The target is a DUF7673 domain-containing protein from the bacterial family Comamonadaceae. Its binding site combines nonpolar side chains on several helices with loops from near both ends of the chain.

Target sequence, which may be one domain of the protein: MTSITHRQASATDPLRALVQFFILATCQDHGGARVAARLLLGLYNGTRFPFDLNDLRGLDAENLQLALTLLQFDARPQMEVHQWLNQMYGRTDFGMRFEHMAHAWKLKGRCKKEHLDPVPRLRWDGDAEGSQA

Starting design, a three-helix minibinder of 67 residues: NEELERFKYYIDFLELAAEKHDSETARKLKRAIQEFRKSGLNSEEAFERFEKALDDFFKEIFKNARQ

Structure prediction before any mutation:
Amino acid sequence: MTSITHRQASATDPLRALVQFFILATCQDHGGARVAARLLLGLYNGTRFPFDLNDLRGLDAENLQLALTLLQFDARPQMEVHQWLNQMYGRTDFGMRFEHMAHAWKLKGRCKKEHLDPVPRLRWDGDAEGSQA
Amino acid sequence: NEELERFKYYIDFLELAAEKHDSETARKLKRAIQEFRKSGLNSEEAFERFEKALDDFFKEIFKNARQ
């Protein structure tokens, strides 16, 4: 059990890193999850959501490797991080899911509730009363 | 145990992605996930097959988009 999760963390595939960081940023509530959310939003829109590189110091070794993989991957992007997720899941709403993530973490960018379109609930999203616009 | 719950979420999230693709790599990933779950997420052999299938799946998605 523990050893299996360590093997997963050593993977360097950028799409795996993207999925893992998205899950961490949206399903966990700790400092590493906050850093993952800030990094993803910085990749998504660095002007609205600038990322402080010193935040990388708050990641454990597993999550730091994922972050470095994502940075290398997005340095010469064929498509944006939310577009990769759209393609993987056959959807068009991951940009808005990133806006919801920014709102949930209360990040500096301008992401007020009036800027949020509703998104359909997916199996892992759970029921969040009053959180959808 | 939170690590385990995150890992289960990750597996579910990957299966949802595989369901959206009609390719042999997606079908192999789905089967590998099912076998891995059947082992109780505790078989080294099932995990290695899952990892291989996942690598192949993401490589194909990446290849198709890079063109």

At the start, the binder's first helix lies against target V19, I23, Y89 and W124, while its third helix covers target L15, W84 and M88 and pairs acidic residues with target R7 and R16. Each mutant is compared with the baseline, the best design so far. Every structure and every effect on binding here is a computational prediction, not a measurement.

## Mutant 1: R6E

What is the expected effect of R6E on binding?

Prediction: Essentially none, so the baseline stays.

In helix 1, binder R6 rests against target Q28. Glutamate trades that contact for a salt bridge with target R121, while binder Y10 and L16 lose touch with target V19 and W124, respectively. The gain and the losses may cancel.

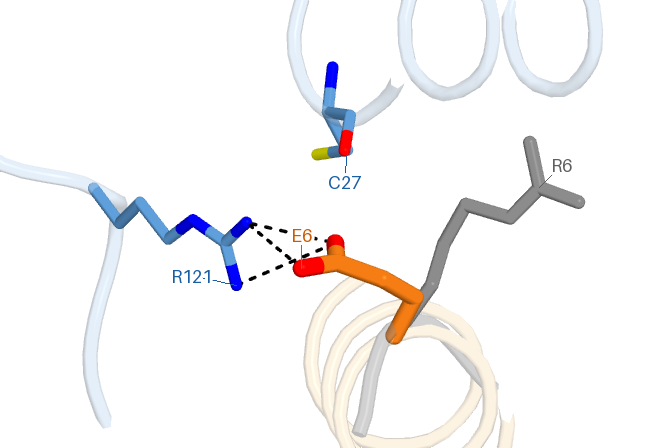
R6E near target C27 and R121, with the old binder laid onto the new pose; the old side chain is gray, the new one orange and target residues blue. Each close-up shows one of several predicted models, with close polar atoms joined by dashes; the discussion ignores those that don't recur across predictions.

## Mutant 2: Y9V

With Y9V, is binding tightened or loosened?

Prediction: Tightened, by the look of it, and Y9V joins the baseline.

Binder Y9, in helix 1, lies against target C27 and W124. Valine keeps W124 and touches target I23 in place of C27. Among other shifts, binder E19 gains a salt bridge with target R123, and binder I61 and F62 reach target Q87, though a few contacts disappear. A compact nonpolar side chain may let the helices settle more comfortably.

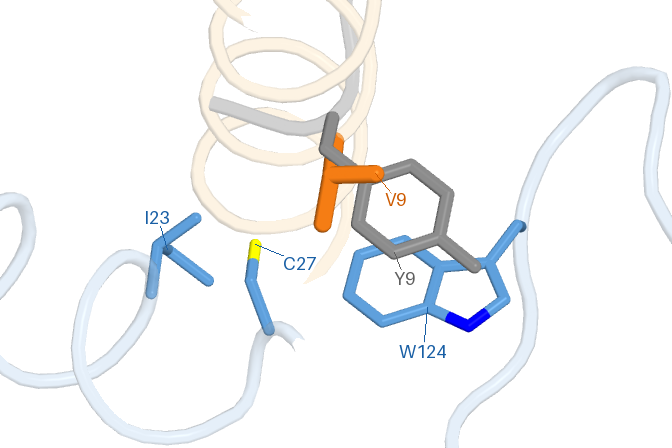
Y9V beside target I23, C27 and W124.

## Mutant 3: A17E

Is A17E worth pursuing for binding?

Prediction: No, it is expected to bind far worse, and alanine stays.

Binder A17, in helix 1, nestles against target M88 and Y89. With glutamate, the binder cannot be placed reliably. A longer, charged side chain probably fits poorly in this close, largely nonpolar spot.

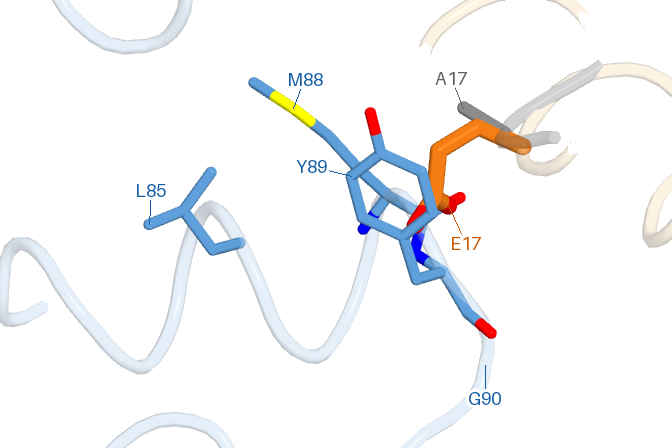
A17E laid onto the earlier design's pose, with target L85, M88, Y89 and G90.

## Mutant 4: F58Y

Is binding lost with F58Y?

Prediction: Yes, modelled binding declines, so phenylalanine is kept.

From helix 3, binder F58 presses against target L15, R16 and M88. Tyrosine adds only a hydroxyl, yet no trustworthy arrangement of the complex emerges. That group may lack room or a hydrogen-bonding partner.

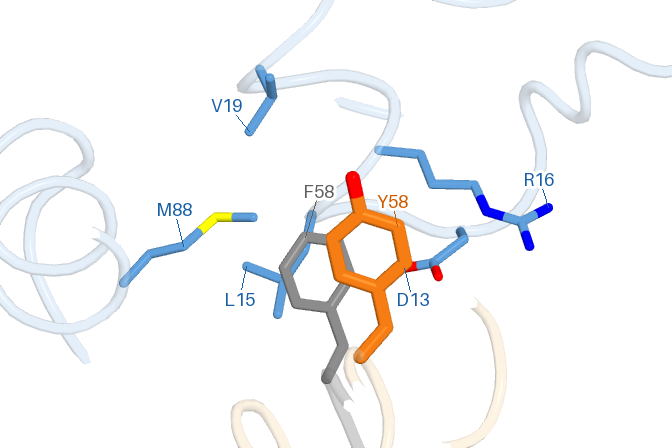
F58Y among target D13, L15, R16, V19 and M88.

## Mutant 5: E51D

Does E51D strengthen binding?

Prediction: Yes, computed binding is stronger, and the edit is carried forward.

Binder E51, in helix 3, makes a salt bridge and a backbone hydrogen bond with target R16 and also leans on it. Aspartate keeps both polar links and gives up the packing. The contacts do not explain the gain, though a shorter acid has less flexibility to lose when it pairs.

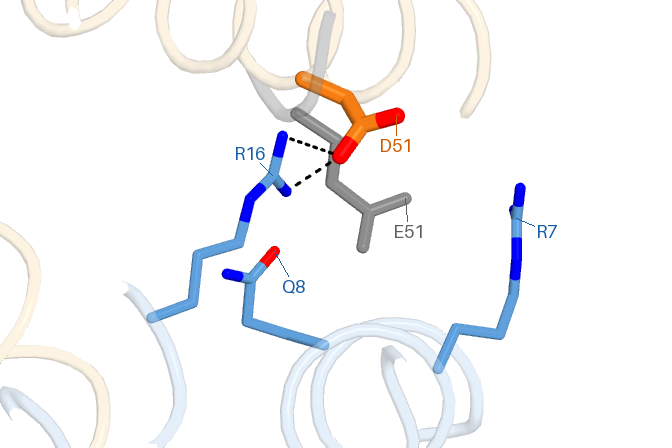
E51D with target R7, Q8 and R16.

## Mutant 6: F13Q

In short, what should F13Q do to binding?

Prediction: It is expected to diminish binding greatly, and the baseline holds.

Binder F13 sits midway along helix 1, touching target V19, I23, Y89 and W124, with a backbone hydrogen bond to Y89. Glutamine leaves the binder's placement uncertain. Burying a polar amide in this hydrophobic patch is likely costly.

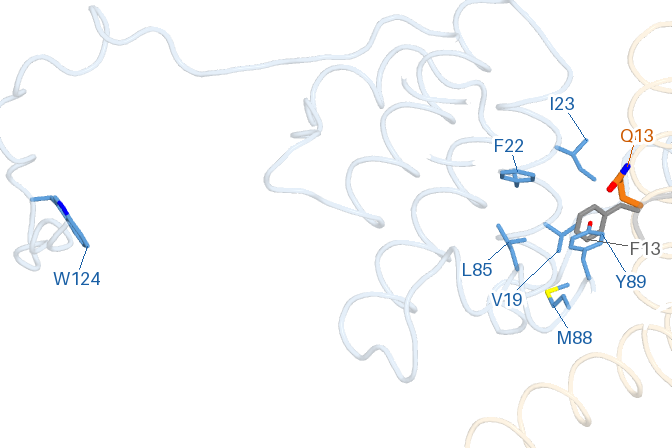
F13Q amid target residues including V19, I23, Y89 and W124.

## Mutant 7: R6N

Does R6N tighten or loosen binding?

Prediction: It appears to loosen it, so arginine remains.

In the current baseline, binder R6 hydrogen-bonds to target N63. Asparagine touches target Q28 instead, and binder H21 loses its hydrogen bond to the backbone of target Q87. These losses may outweigh a new contact between binder F13 and target F94, and relief of the repulsion between binder E3 and target E62.

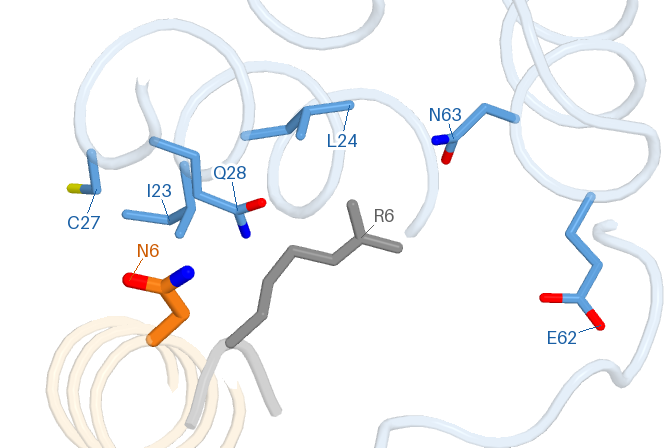
R6N with nearby target residues including Q28, E62 and N63.

## Mutant 8: K20I

Is the K20I mutant worth pursuing?

Prediction: Not for binding, which is about unchanged in the model. Lysine stays.

Binder K20, at the end of helix 1, lies against target Y89, and isoleucine does the same. Either hydrocarbon chain seems able to cover the ring. Elsewhere, binder R6 loses its hydrogen bond to target N63 at no evident cost.

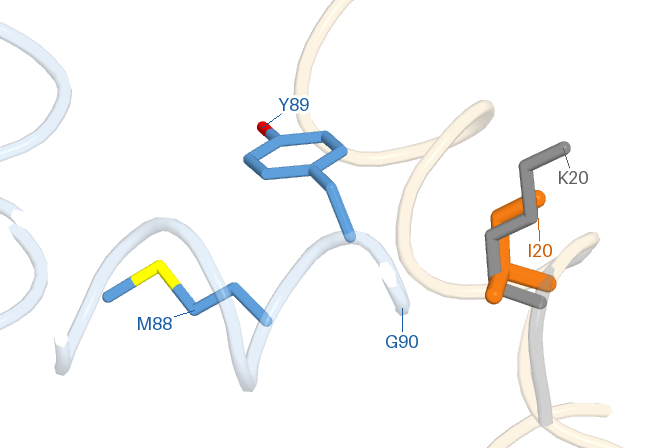
K20I next to target M88, Y89 and G90.

## Mutant 9: E44Q

Is binding lost with E44Q?

Prediction: No, it is expected to be preserved, but without a gain the baseline stands.

Binder E44, early in helix 3, forms a salt bridge with target R7. Neutral glutamine makes no lasting contact with the target. That bridge apparently contributes little, as is common for charge pairs exposed to water.

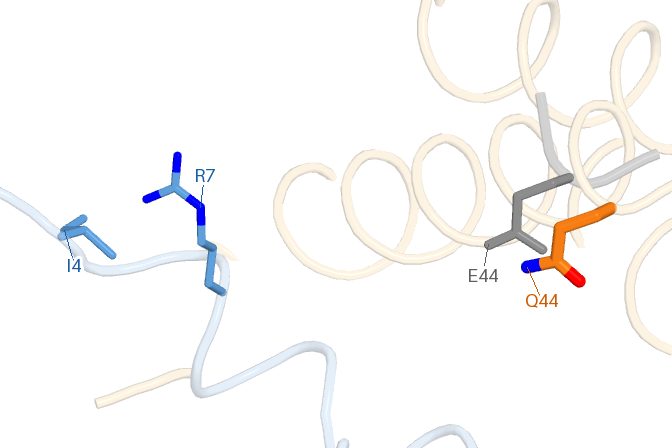
E44Q near target I4 and R7.

## Mutant 10: Y10Q

Does Y10Q strengthen binding?

Prediction: No, modelled binding gets much weaker, and tyrosine is retained.

In helix 1, binder Y10 spreads across target Q8, V19, Q20 and I23 and hydrogen-bonds to Q8. Glutamine keeps only Q20 and I23. Binder R6 also lets go of target N63, and binder D12 of target W124. A slim amide probably cannot replace the ring's broad surface and reach.

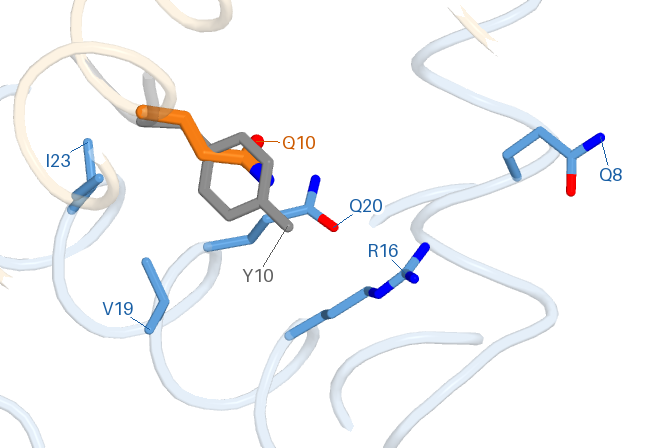
Y10Q with target Q8, R16, V19, Q20 and I23.

## Mutant 11: F13A

What effect on binding is expected from F13A?

Prediction: It should enhance binding, and this mutant becomes the baseline.

Alanine gives up the binder ring's packing against target V19, I23 and Y89, but still touches target W124 and keeps the backbone hydrogen bond to Y89. Lost contacts alone do not explain an improvement; perhaps the ring crowds the patch. Read alongside F13Q, this suggests that the position can shed bulk but does not welcome a polar amide.

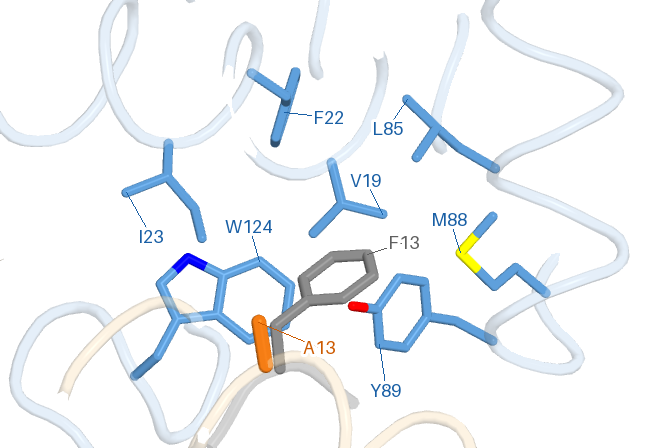
F13A facing target residues including V19, I23, Y89 and W124.

## Mutant 12: D51V

With D51V, is binding tighter or looser?

Prediction: Far looser, by the look of it, so aspartate stays.

Binder D51 holds target R16 through a salt bridge and a backbone hydrogen bond. Valine cannot pair with the arginine's charge, and the binder finds no dependable position. Since glutamate and aspartate both support a complex, negative charge seems to matter here.

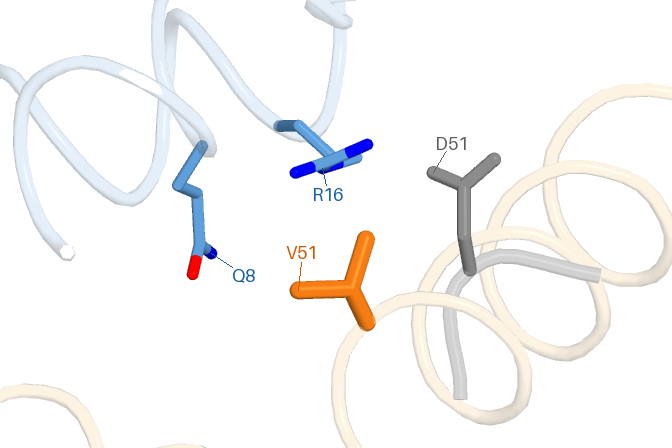
D51V beside target Q8 and R16.

## Mutant 13: V9I

Is V9I worth taking further?

Prediction: Not for binding, which is computed to be much the same. Valine remains.

Isoleucine preserves binder V9's contacts with target I23 and W124 and adds target C27. Both branched, nonpolar side chains seem to suit the spot, and the extra contact brings no clear benefit.

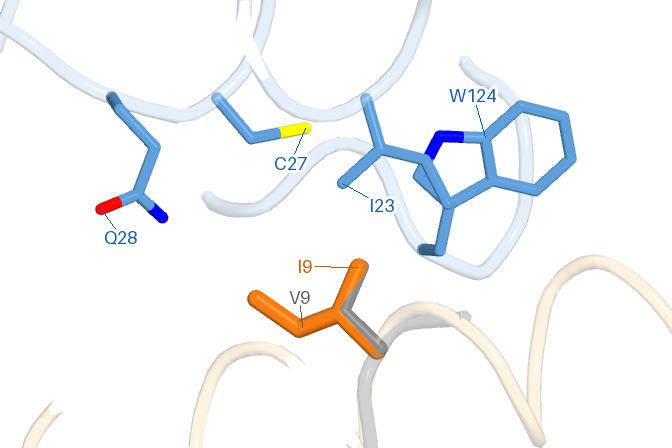
V9I with target I23, C27, Q28 and W124.

## Mutant 14: E44F

Does E44F cost any binding?

Prediction: Yes, modelled binding declines sharply, and the edit is dropped.

In this baseline, binder E44 has no persistent target contact, and phenylalanine finds none either. Elsewhere, helix 3 gains contacts with target L15, R16 and F73, while binder A13 loses target W124 and binder L16 loses target L122 and R123. The ring may shift the binder at the expense of helix 1, but local contacts offer no explanation.

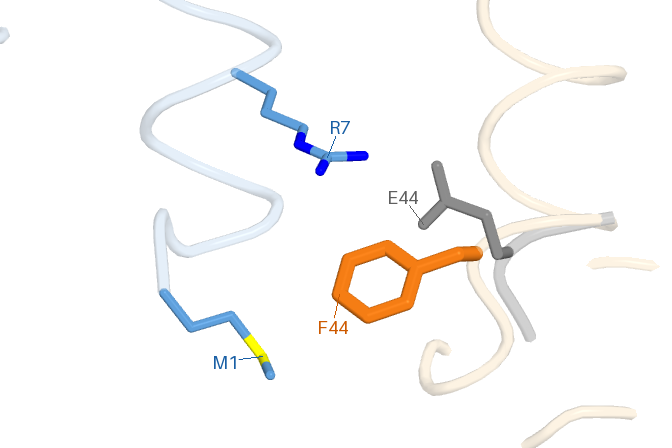
E44F near target M1 and R7.

## Mutant 15: E5R

Does E5R strengthen the binder's hold?

Prediction: Yes, binding is expected to strengthen, and E5R enters the baseline.

Binder E5, early in helix 1, has no stable partner on the target, whereas arginine hydrogen-bonds to target Q28. In helix 3, binder D51 gains a salt bridge with target R7, and binder D55 swaps an unfavorable approach to target D13 for hydrogen bonds with target S10 and T12, though binder I61 loses target Q87 and M88. The benefit could come from the new bond, the removed negative charge or this wider adjustment.

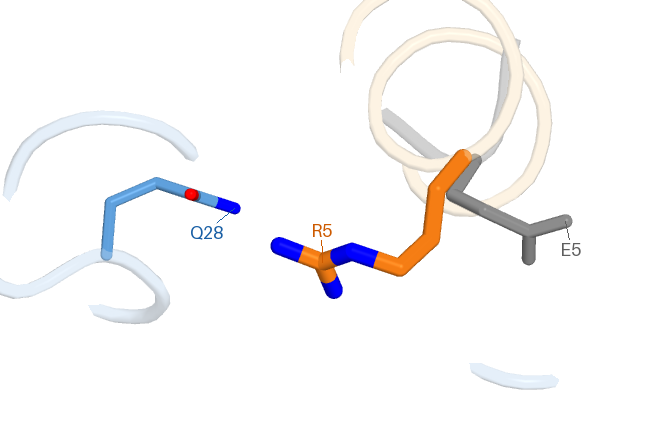
E5R with target Q28.

## Mutant 16: R5Q

Briefly, how is R5Q expected to affect binding?

Prediction: Hardly at all, so the baseline keeps arginine.

Glutamine loses binder R5's hydrogen bond to target Q28 and makes no consistent contact in its place. The earlier gain may therefore owe more to removing glutamate than to that bond.

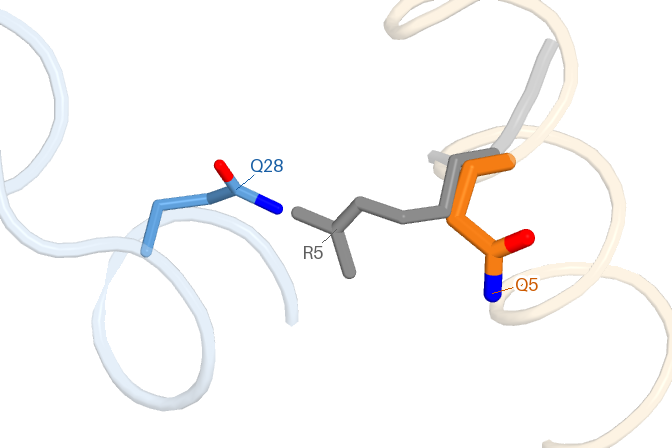
R5Q with target Q28.

## Mutant 17: R6F

With R6F, is binding tightened or loosened?

Prediction: Greatly loosened, it seems, and the baseline is unchanged.

Binder R6 now only grazes target L24, Q28 and N63. Phenylalanine settles against target Q20, I23, L24 and Q28, but binder Y10 loses I23, binder D51 loses its bridge to target R7, and binder D55 again nears the like charge of target D13. The ring may win its local packing by disturbing more valuable contacts.

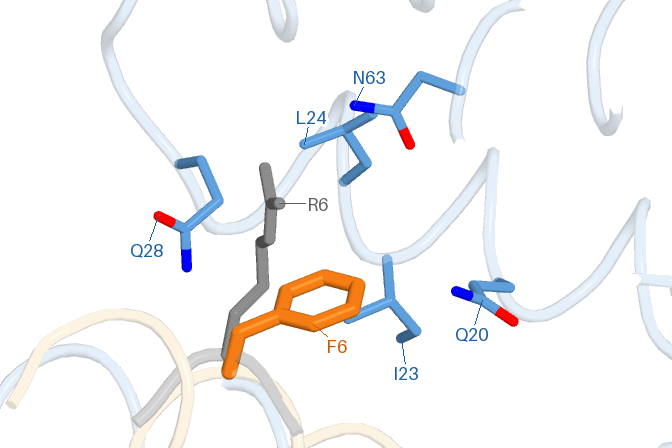
R6F among target Q20, I23, L24, Q28 and N63.

## What this target wants

The best design carries E5R+Y9V+F13A+E51D. It is predicted to bind far better than the start, with a confidently modelled interface.

Final sequence: NEELRRFKVYIDALELAAEKHDSETARKLKRAIQEFRKSGLNSEEAFERFDKALDDFFKEIFKNARQ

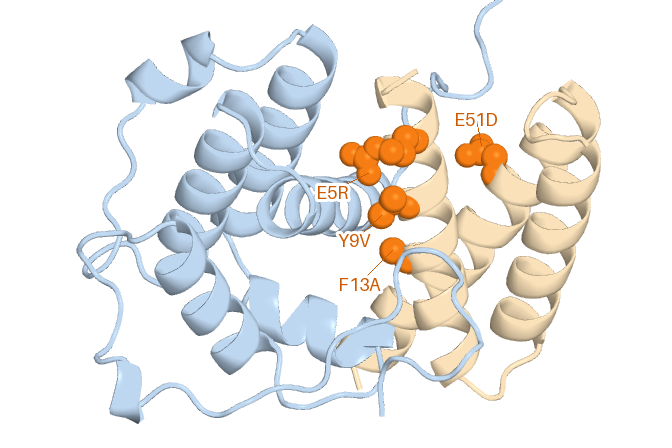
The whole final complex, with the target pale blue, the binder pale orange and side chains that differ from the start as orange spheres.

Along binder helix 1, the predictions favor compact nonpolar residues facing target I23, M88, Y89 and W124: valine or isoleucine at 9, and alanine at 13 and 17. They favor keeping tyrosine at 10, and arginine or glutamine over glutamate at 5. On helix 3, they favor aspartate at 51 to pair with target R7 and R16, and phenylalanine at 58 against target L15, R16 and M88. Binder F7, L16, F47 and F62 also line the interface but are untested.

Binder position 20 accepts lysine or isoleucine, and 44 accepts glutamate or glutamine. The predictions argue against glutamine at 10 or 13, glutamate at 17, a hydroxyl at 58 and losing the acid at 51. They also disfavor asparagine at 6 and phenylalanine at 6 or 44, even where new contacts appear.